# Reading an Antibody Interface on a DUF1048 Protein

One glutamate stands out on the target, a DUF1048 domain-containing protein from Bacillota: loops from both chains of the starting antibody Fv converge on it. Around it lies a mostly helical surface with both hydrophobic and polar patches. Nothing here is measured in an assay; all structures and binding outcomes are computed predictions.

Target sequence: MFKWYKKYREEKRDYKLYKKRIAALPEDYKTAMKAIETYLWNFAKGAGMFEILKNVLEMFENAAADNLELKAVIGDDLAEFADNLLNEYPEETWMDKQRTKLRDSIK

Starting design: VH: QVQLQESGPGLVAPSQSLSITCTVSGFSLIAFQDNWVRQPPGKGLEWLGMIGIFGKLAYNSALKSRLSISKDNSKSQVFLKMNSLHTDDTARYYCARMYSRRMPYWGQGTTVTVSS VL: DIVLTQSPASLSASVGETVTITCRASGNIYSYLAWYQQKQGKSPQLLVYYASRLADGVPSRFSGSGSGTQYSLKINSLQPDDFGSYYCQHTFSRPYTFGGGTKLEIK

A model of the two together, with the target as the first chain:
Amino acid sequence: MFKWYKKYREEKRDYKLYKKRIAALPEDYKTAMKAIETYLWNFAKGAGMFEILKNVLEMFENAAADNLELKAVIGDDLAEFADNLLNEYPEETWMDKQRTKLRDSIK
Amino acid sequence: QVQLQESGPGLVAPSQSLSITCTVSGFSLIAFQDNWVRQPPGKGLEWLGMIGIFGKLAYNSALKSRLSISKDNSKSQVFLKMNSLHTDDTARYYCARMYSRRMPYWGQGTTVTVSS
Amino acid sequence: DIVLTQSPASLSASVGETVTITCRASGNIYSYLAWYQQKQGKSPQLLVYYASRLADGVPSRFSGSGSGTQYSLKINSLQPDDFGSYYCQHTFSRPYTFGGGTKLEIK
């Protein structure tokens, strides 16, 4: 009981900090981060997607601190960038089996 | 212009380890998966493993127990280590950058000879 | 693990001919198939990805096709510069295995 309560409080603190960190990004980075968040959560199997999103946020923060243009991080196609992330973590999504079934429906 | 350069030991004795460094430069995009591929003399390409954008690892199933891949983003370097070398590990070793399920960028490769 | 079987293992053809190289997968790879060209003493170069899309700078006389477990690379109007080895690779699931290769000799 004490252990689960401590974990619950840590998770809520992490999420609050995550939202504050997004709000502190430059406007173009912030817009991209929010779009990626919305897109990736559509595929999320569980809490593991949050770790991926925290890693993207850290990447954006470091790039912004280095005065890199957003395009240097995400390239020309934000959807391709996001799909590249999803393809690296098939275990964190439940839609991979559904996509496979859809593709198989057309010989 | 984008470049990948492998640097390795050249000649290594059996049962020892090899370490190869891939130094990456000239890329404006930073979100890549980095792969290691080898080619024994006169033979085909063999995928060894990869390290993902955030450090996720995957290895060739047959070689997994002997392989270790890591990277240092601050130095733009990717590392391959292989333990317990056999003469069959003699090959040209390449690093290659993957984006969106394809590998458009390859180094020139470095030859490692495993011989007593 | 998915095994890729290329055929033929070697091929001789004259300049101006059209050749086709095949790659068969041991399981469905859903068009996540790339083709590489390797000239003697050089690194591999990406020709085709997603089964049928040409990489930047690749001449249109190269074309890829296929789906499911059966894939092909077609080279129209062979040029002397097309001499070398050709490899297929799948990127559907790890490990990202290569085919055994096809050596193309111009004669």

That glutamate is target Glu88. Binder residues are marked VH or VL, and all others belong to the target. Numbering runs sequentially along each chain and follows no antibody scheme. A script makes each candidate by mutating the incumbent, the best design so far.

## The VL edge

Q: Does VL Y30N weaken or strengthen binding to the target?

A: It strengthens predicted binding, and this candidate becomes the incumbent. In CDR-L1, VL Tyr30 rests against target Thr100 and Arg103 and hydrogen-bonds to Asp104, whereas asparagine makes no lasting contact. VH Leu29 also lets go of target Ile74. These losses do not explain the gain.

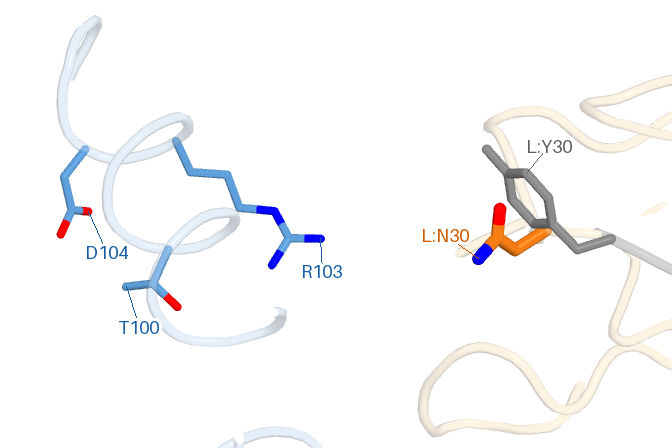
VL Y30N, with the old side chain in gray, the new one in orange, and target Thr100, Arg103 and Asp104 in blue. Throughout, dashed lines are the polar contacts of just the one model drawn; the text goes by what most predictions agree on, which may be fewer bonds.

## CDR-H1, CDR-H2 and the hydrophobic patch

Q: Does the VH F54L candidate bind more tightly than the incumbent does?

A: No, it is predicted to bind less tightly. VH Phe54, in CDR-H2, lies against target Asn55, Val56, Met59, Leu85 and Tyr89. Leucine reaches the same residues but may fill the space less well than a ring. Contacts also shift elsewhere, and VH Arg102 loses its salt bridge to target Glu80.

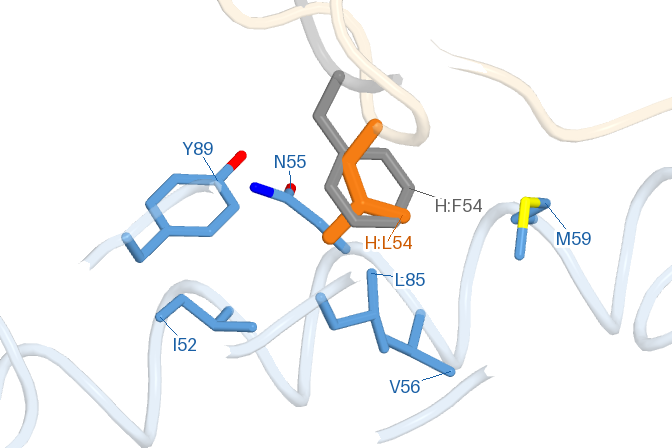
VH F54L among target Asn55, Val56, Met59, Leu85 and Tyr89.

Q: Can you tell whether VH A31N damages the interface?

A: Yes, binding likely suffers in the model. Both alanine and asparagine at this CDR-H1 position touch target Phe81 and bond through their backbone to Asn84, but neighboring VH Ile30 loses its backbone hydrogen bond with target Ala72. A larger, polar group beside Phe81 may nudge the loop.

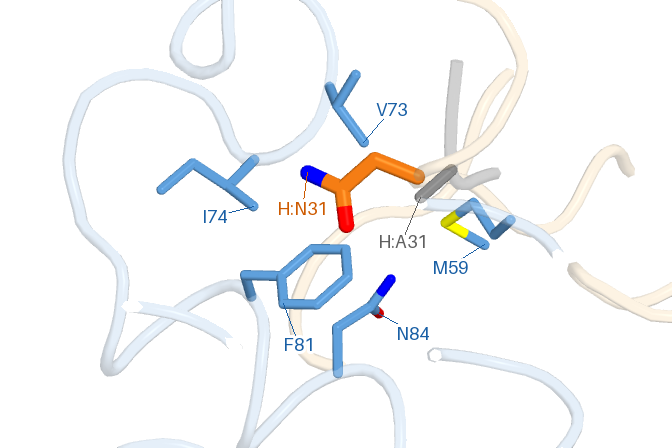
VH A31N near target Phe81 and Asn84.

Q: Is binding better after VH S28Y, F54N and K56M, or not?

A: It is predicted to be far worse, with no reliable pose. VH Ser28 only grazes target Ala72, but VH Phe54 covers the hydrophobic patch, and VH Lys56 bonds to the Glu88 backbone, lies along Tyr89 and forms a salt bridge with Glu91. The CDR-H2 mutations are plausible culprits, though none is isolated here.

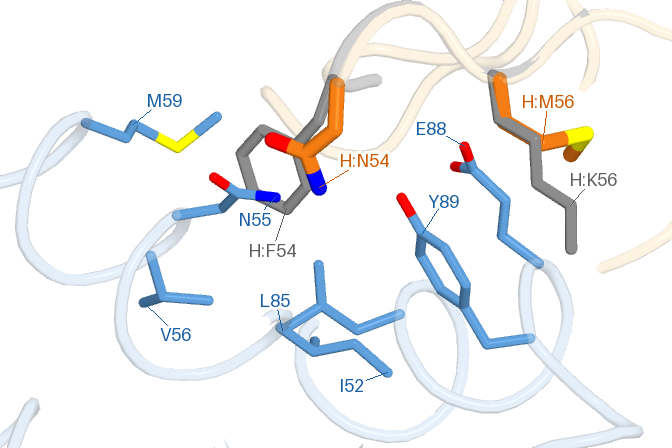
VH F54N and K56M, laid onto the earlier pose, near target Met59, Leu85, Glu88 and Tyr89.

Q: Suppose VH K56Y is introduced alone. What happens to binding?

A: Predicted binding decreases sharply, and the complex cannot be placed with confidence. Tyrosine lacks the positive charge that pairs with target Glu91, and its rigid ring may fit poorly where flexible lysine reaches the Glu88 backbone.

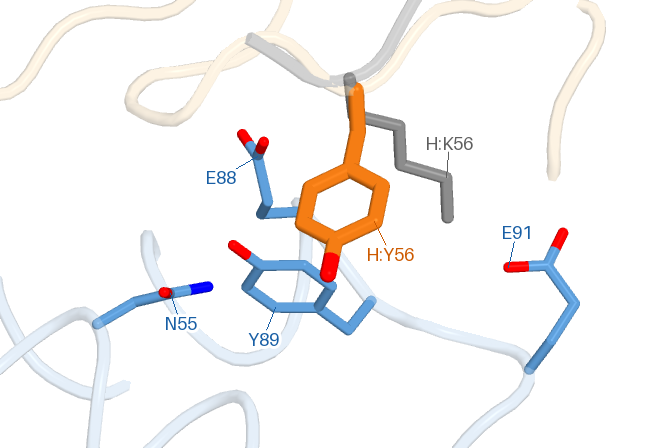
VH K56Y beside target Glu88, Tyr89 and Glu91.

## The helix from Glu80 to Glu88

Q: Does VH R102N weaken or strengthen binding?

A: It greatly weakens predicted binding, leaving the pose uncertain. VH Arg102, in CDR-H3, forms a salt bridge with target Glu80. Asparagine is shorter and neutral, so the result suggests that this charge pair helps anchor the loop.

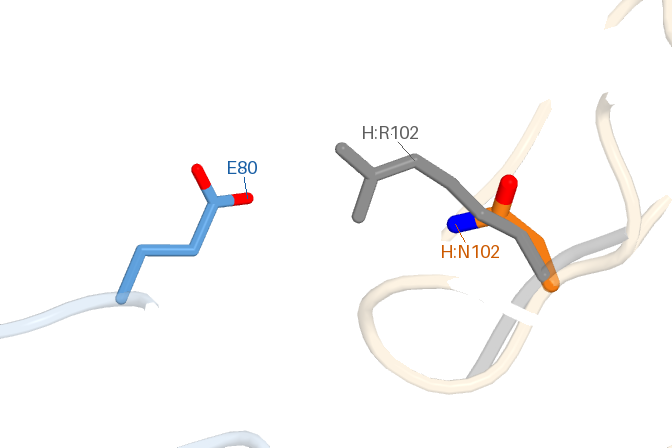
VH R102N, laid onto the earlier pose, with target Glu80.

Q: Does a candidate with VH L29E, VH Y99F and VL Y50V bind more tightly than the incumbent?

A: No, far less tightly by prediction, and without a trustworthy pose. In the incumbent, VH Leu29 touches target Val73, VH Tyr99 lies against Glu80 and Asn84, and VL Tyr50 has no stable contact. Placing a charge beside Val73 or removing the VH Tyr99 hydroxyl could each be costly, but the effects cannot be separated.

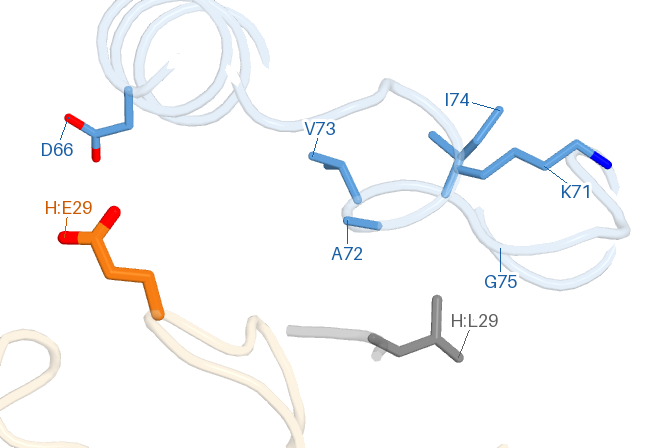
VH L29E, laid onto the earlier pose, near target Ala72, Val73 and Ile74.

Q: Would you expect VH I53V to damage the interface?

A: It likely benefits modelled binding, and the candidate becomes the incumbent. This CDR-H2 residue keeps its backbone hydrogen bond to target Glu88 while its packing moves from Glu88 to Leu85. The smaller side chain may settle more comfortably there, even though VH Ile30 loses its bond to Ala72 and VH Phe54 its contact with Tyr89.

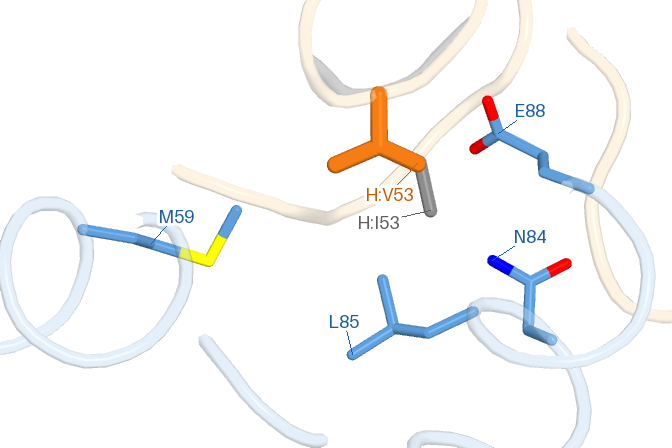
VH I53V beside target Leu85 and Glu88.

Q: Is binding better after VH Y99Q, or not?

A: No, the prediction is far worse. VH Tyr99, in CDR-H3, spans target Glu80 and Asn84 and hydrogen-bonds to the Phe81 backbone. Glutamine touches and bonds to Glu80 alone, and VH Gln33 and VH Lys56 lose their bonds to Glu88. The ring probably braces the antibody against this helix.

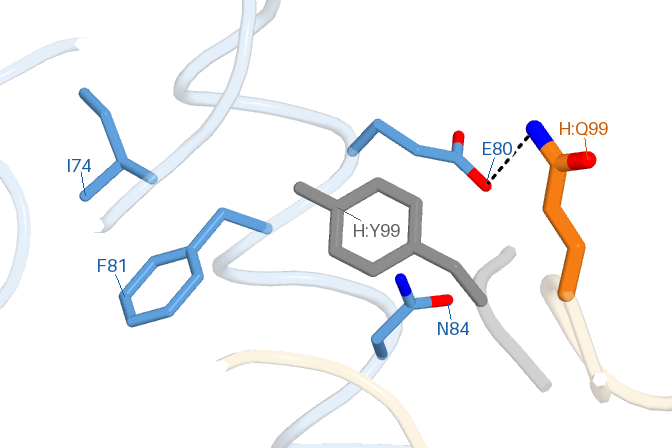
VH Y99Q with target Glu80, Phe81 and Asn84.

Q: If VH R101H is introduced, what happens to binding?

A: Computed binding decreases steeply. Histidine preserves this CDR-H3 position's packing and hydrogen bond with target Asn87, so the local contacts offer no explanation. Despite some gains elsewhere, VH Gln33 and VH Lys56 lose bonds to Glu88, and VH Ser100 loses its bond to Glu80. Arginine's length or charge may support that wider network.

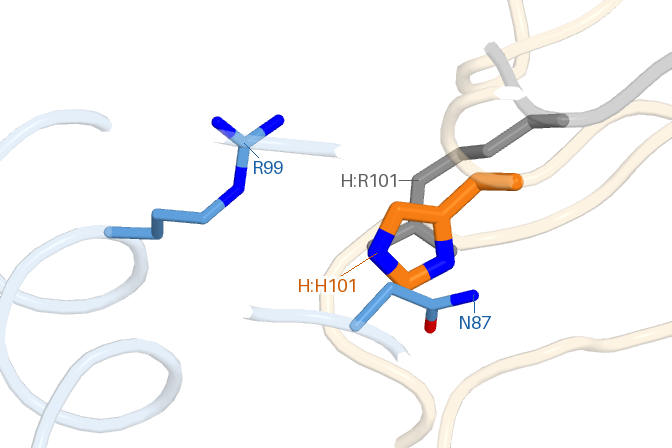
VH R101H near target Asn87 and Arg99.

## The rims of the site

Q: Do VH A31P, VH V53I and VL N30D together weaken or strengthen binding?

A: They weaken predicted binding severely. Proline keeps target Phe81 and adds Met59, but has no backbone NH and loses alanine's bond to Asn84. Isoleucine gives up Leu85, reversing an earlier favorable mutation. Aspartate gains a salt bridge to target Arg99 where asparagine had no partner. Individual effects are unresolved, but new contacts clearly do not guarantee improvement.

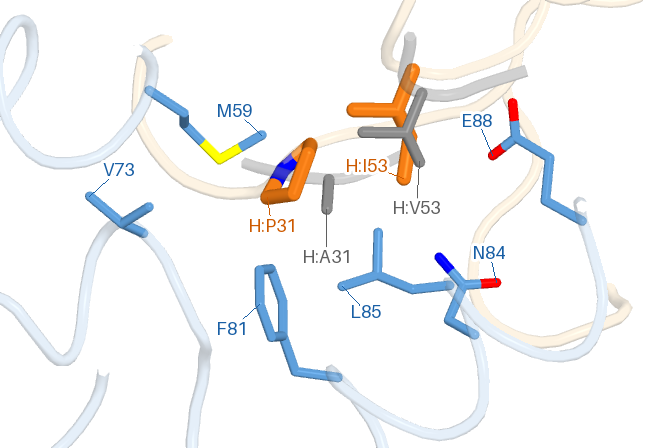
VH A31P and V53I near target Met59, Phe81, Asn84 and Leu85.

Q: Does the VH S28R candidate bind more tightly than the incumbent?

A: No, less tightly in the model. Serine at this CDR-H1 position skims target Ala72, and arginine merely brushes Lys71, Ala72 and Val73. It forms no salt bridge, and its charge may be unwelcome beside Lys71.

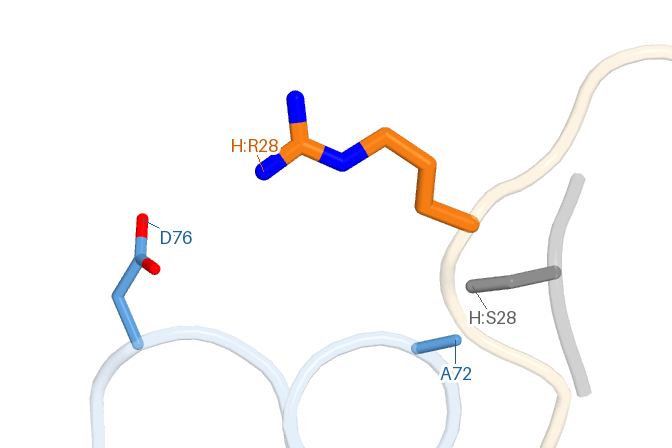
VH S28R near target Ala72 and Asp76, with the old binder laid onto the new pose.

Q: Can you tell whether VH S28L, A58S and P104A damage the interface?

A: They likely benefit predicted binding, and all pass into the new incumbent. VH Leu28 only grazes target Ala72, as serine does, while the other positions, in CDR-H2 and CDR-H3, have no steady contact before or after. VL Tyr32 gains a hydrogen bond to target Arg99. An indirect effect on loop shape is possible, but no single mutation earns the credit.

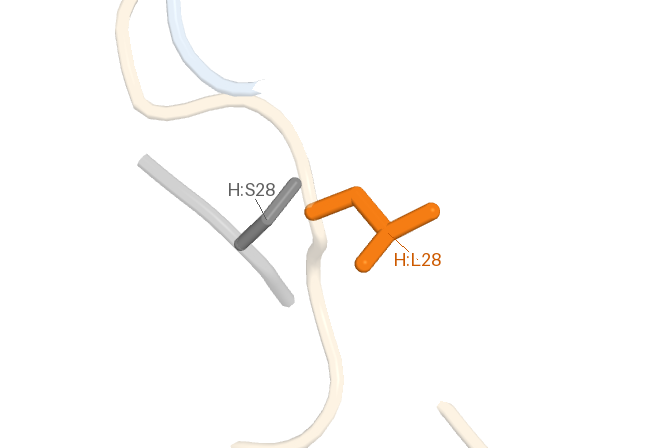
VH S28L, with the old binder laid onto the new pose and no target residue close enough to draw.

Q: Is binding better after VL F92Y, or not?

A: Not better; predicted binding is about unchanged, so the incumbent stays. Phenylalanine at this CDR-L3 position has no consistent partner, and tyrosine only just reaches target Asp96. So faint a contact apparently adds little.

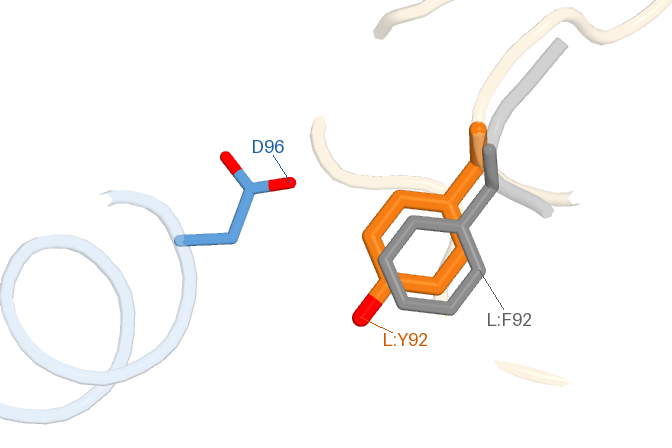
VL F92Y beside target Asp96.

## Around Met59 and Tyr89

Q: Suppose VH V53F is introduced. What happens to binding?

A: Modelled binding decreases sharply. Phenylalanine keeps target Leu85 and reaches Met59, but loses valine's backbone bond to Glu88. VH Tyr99 also slips off Glu80 and Asn84, and VH Ala31 loses its bond to Asn84. Since valine also outperforms isoleucine, space here seems limited.

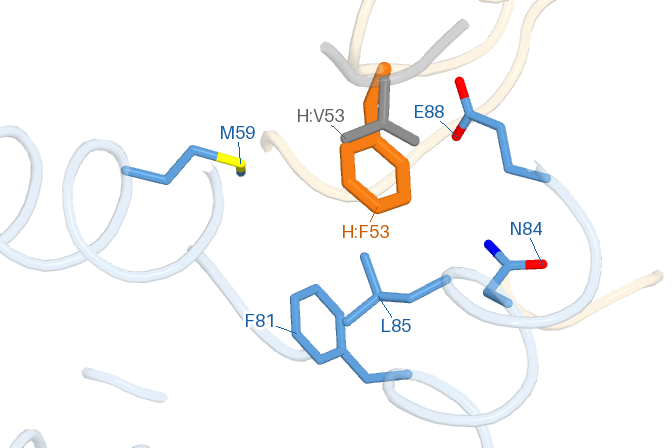
VH V53F among target Met59, Asn84, Leu85 and Glu88.

Q: Do VH I30F, D34V and M103I weaken or strengthen binding?

A: They strengthen predicted binding, and this candidate becomes the incumbent. VH Phe30 keeps isoleucine's contacts with target Met59 and Val73 and adds Leu68, while VH Leu28 settles against Leu68, Ala72 and Val73. Broader hydrophobic coverage may outweigh VH Ala31's lost contacts with Phe81 and Asn84. VH positions 34 and 103 make no steady contact before or after, but could contribute indirectly.

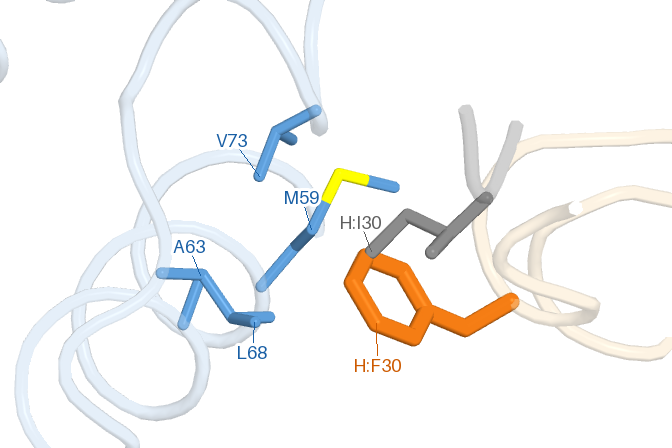
VH I30F near target Met59, Leu68 and Val73, with the old binder laid onto the new pose.

Q: Would you expect VH F54Y, VL F92L and VL R94T to damage the interface?

A: Yes, predicted binding suffers badly, and no dependable pose emerges. Tyrosine adds a hydroxyl where VH Phe54 meets a largely hydrophobic patch. Threonine is probably too short to replace VL Arg94, which lies against target Glu88 and bonds to its backbone. VL Phe92 only brushes Asp96, making its mutation a less obvious suspect, though blame cannot be assigned.

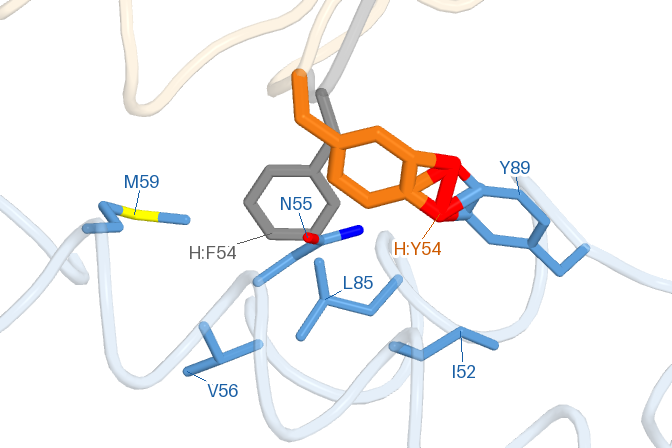
VH F54Y among target Asn55, Val56, Met59, Leu85 and Tyr89.

Q: Does the VH K56L candidate bind more tightly than the incumbent?

A: No, it is predicted to bind far less tightly. Leucine retains the contact with target Tyr89 but loses the Glu91 salt bridge and the Glu88 backbone bond. Together with VH K56Y, this suggests that packing cannot substitute for lysine's charged tip.

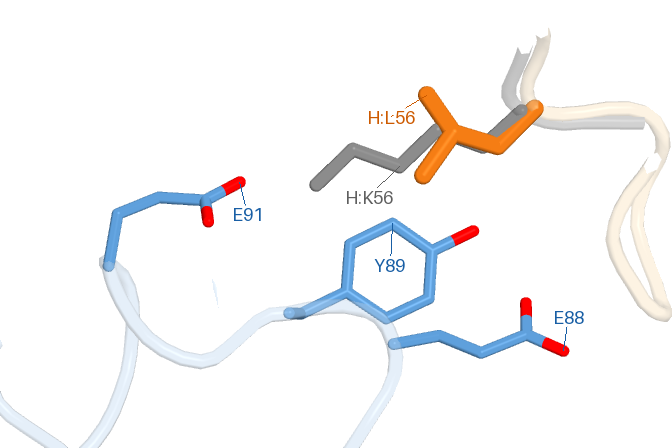
VH K56L beside target Glu88, Tyr89 and Glu91.

## The whole interface

The best design overall carries VL Y30N with VH S28L, I30F, D34V, I53V, A58S, M103I and P104A. Its modelled interface is confident, and its predicted binding is far better than the starting design's.

Final design: VH: QVQLQESGPGLVAPSQSLSITCTVSGFLLFAFQVNWVRQPPGKGLEWLGMIGVFGKLSYNSALKSRLSISKDNSKSQVFLKMNSLHTDDTARYYCARMYSRRIAYWGQGTTVTVSS VL: DIVLTQSPASLSASVGETVTITCRASGNINSYLAWYQQKQGKSPQLLVYYASRLADGVPSRFSGSGSGTQYSLKINSLQPDDFGSYYCQHTFSRPYTFGGGTKLEIK

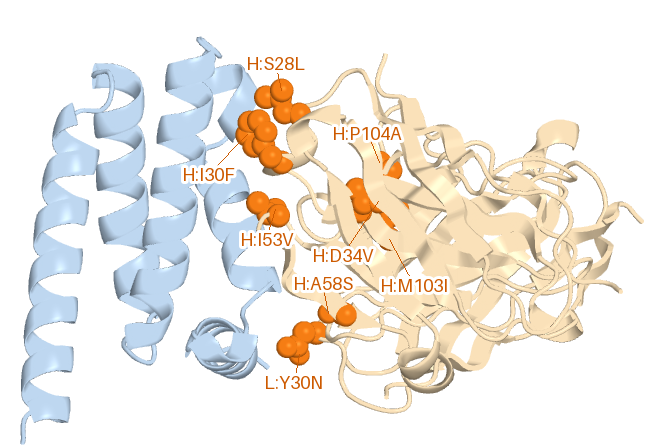
The final complex, with the target in pale blue, the binder in pale orange, and side chains that differ from the start as orange spheres.

The predictions favor a binder that meets this target's glutamates with long, positive side chains and hydrogen bonds. VH Lys56 pairs with Glu91 and VH Arg102 with Glu80, while VH Gln33, VH Lys56, VL Arg94 and the VH Val53 backbone surround Glu88. Along the same helix, they favor tyrosine at VH 99 and arginine at VH 101.

For the hydrophobic surface, they favor phenylalanine at VH 54 and a compact valine at VH 53. VH Leu28 and VH Phe30 extend the coverage to target Leu68 and Val73, although each is supported only in combination with other mutations. VL 30 needs no aromatic ring.

The predictions argue against neutral replacements at VH 56 or 102, histidine at VH 101, bulk at VH 53, loss of the ring at VH 54 or 99, asparagine at VH 31 and arginine at VH 28.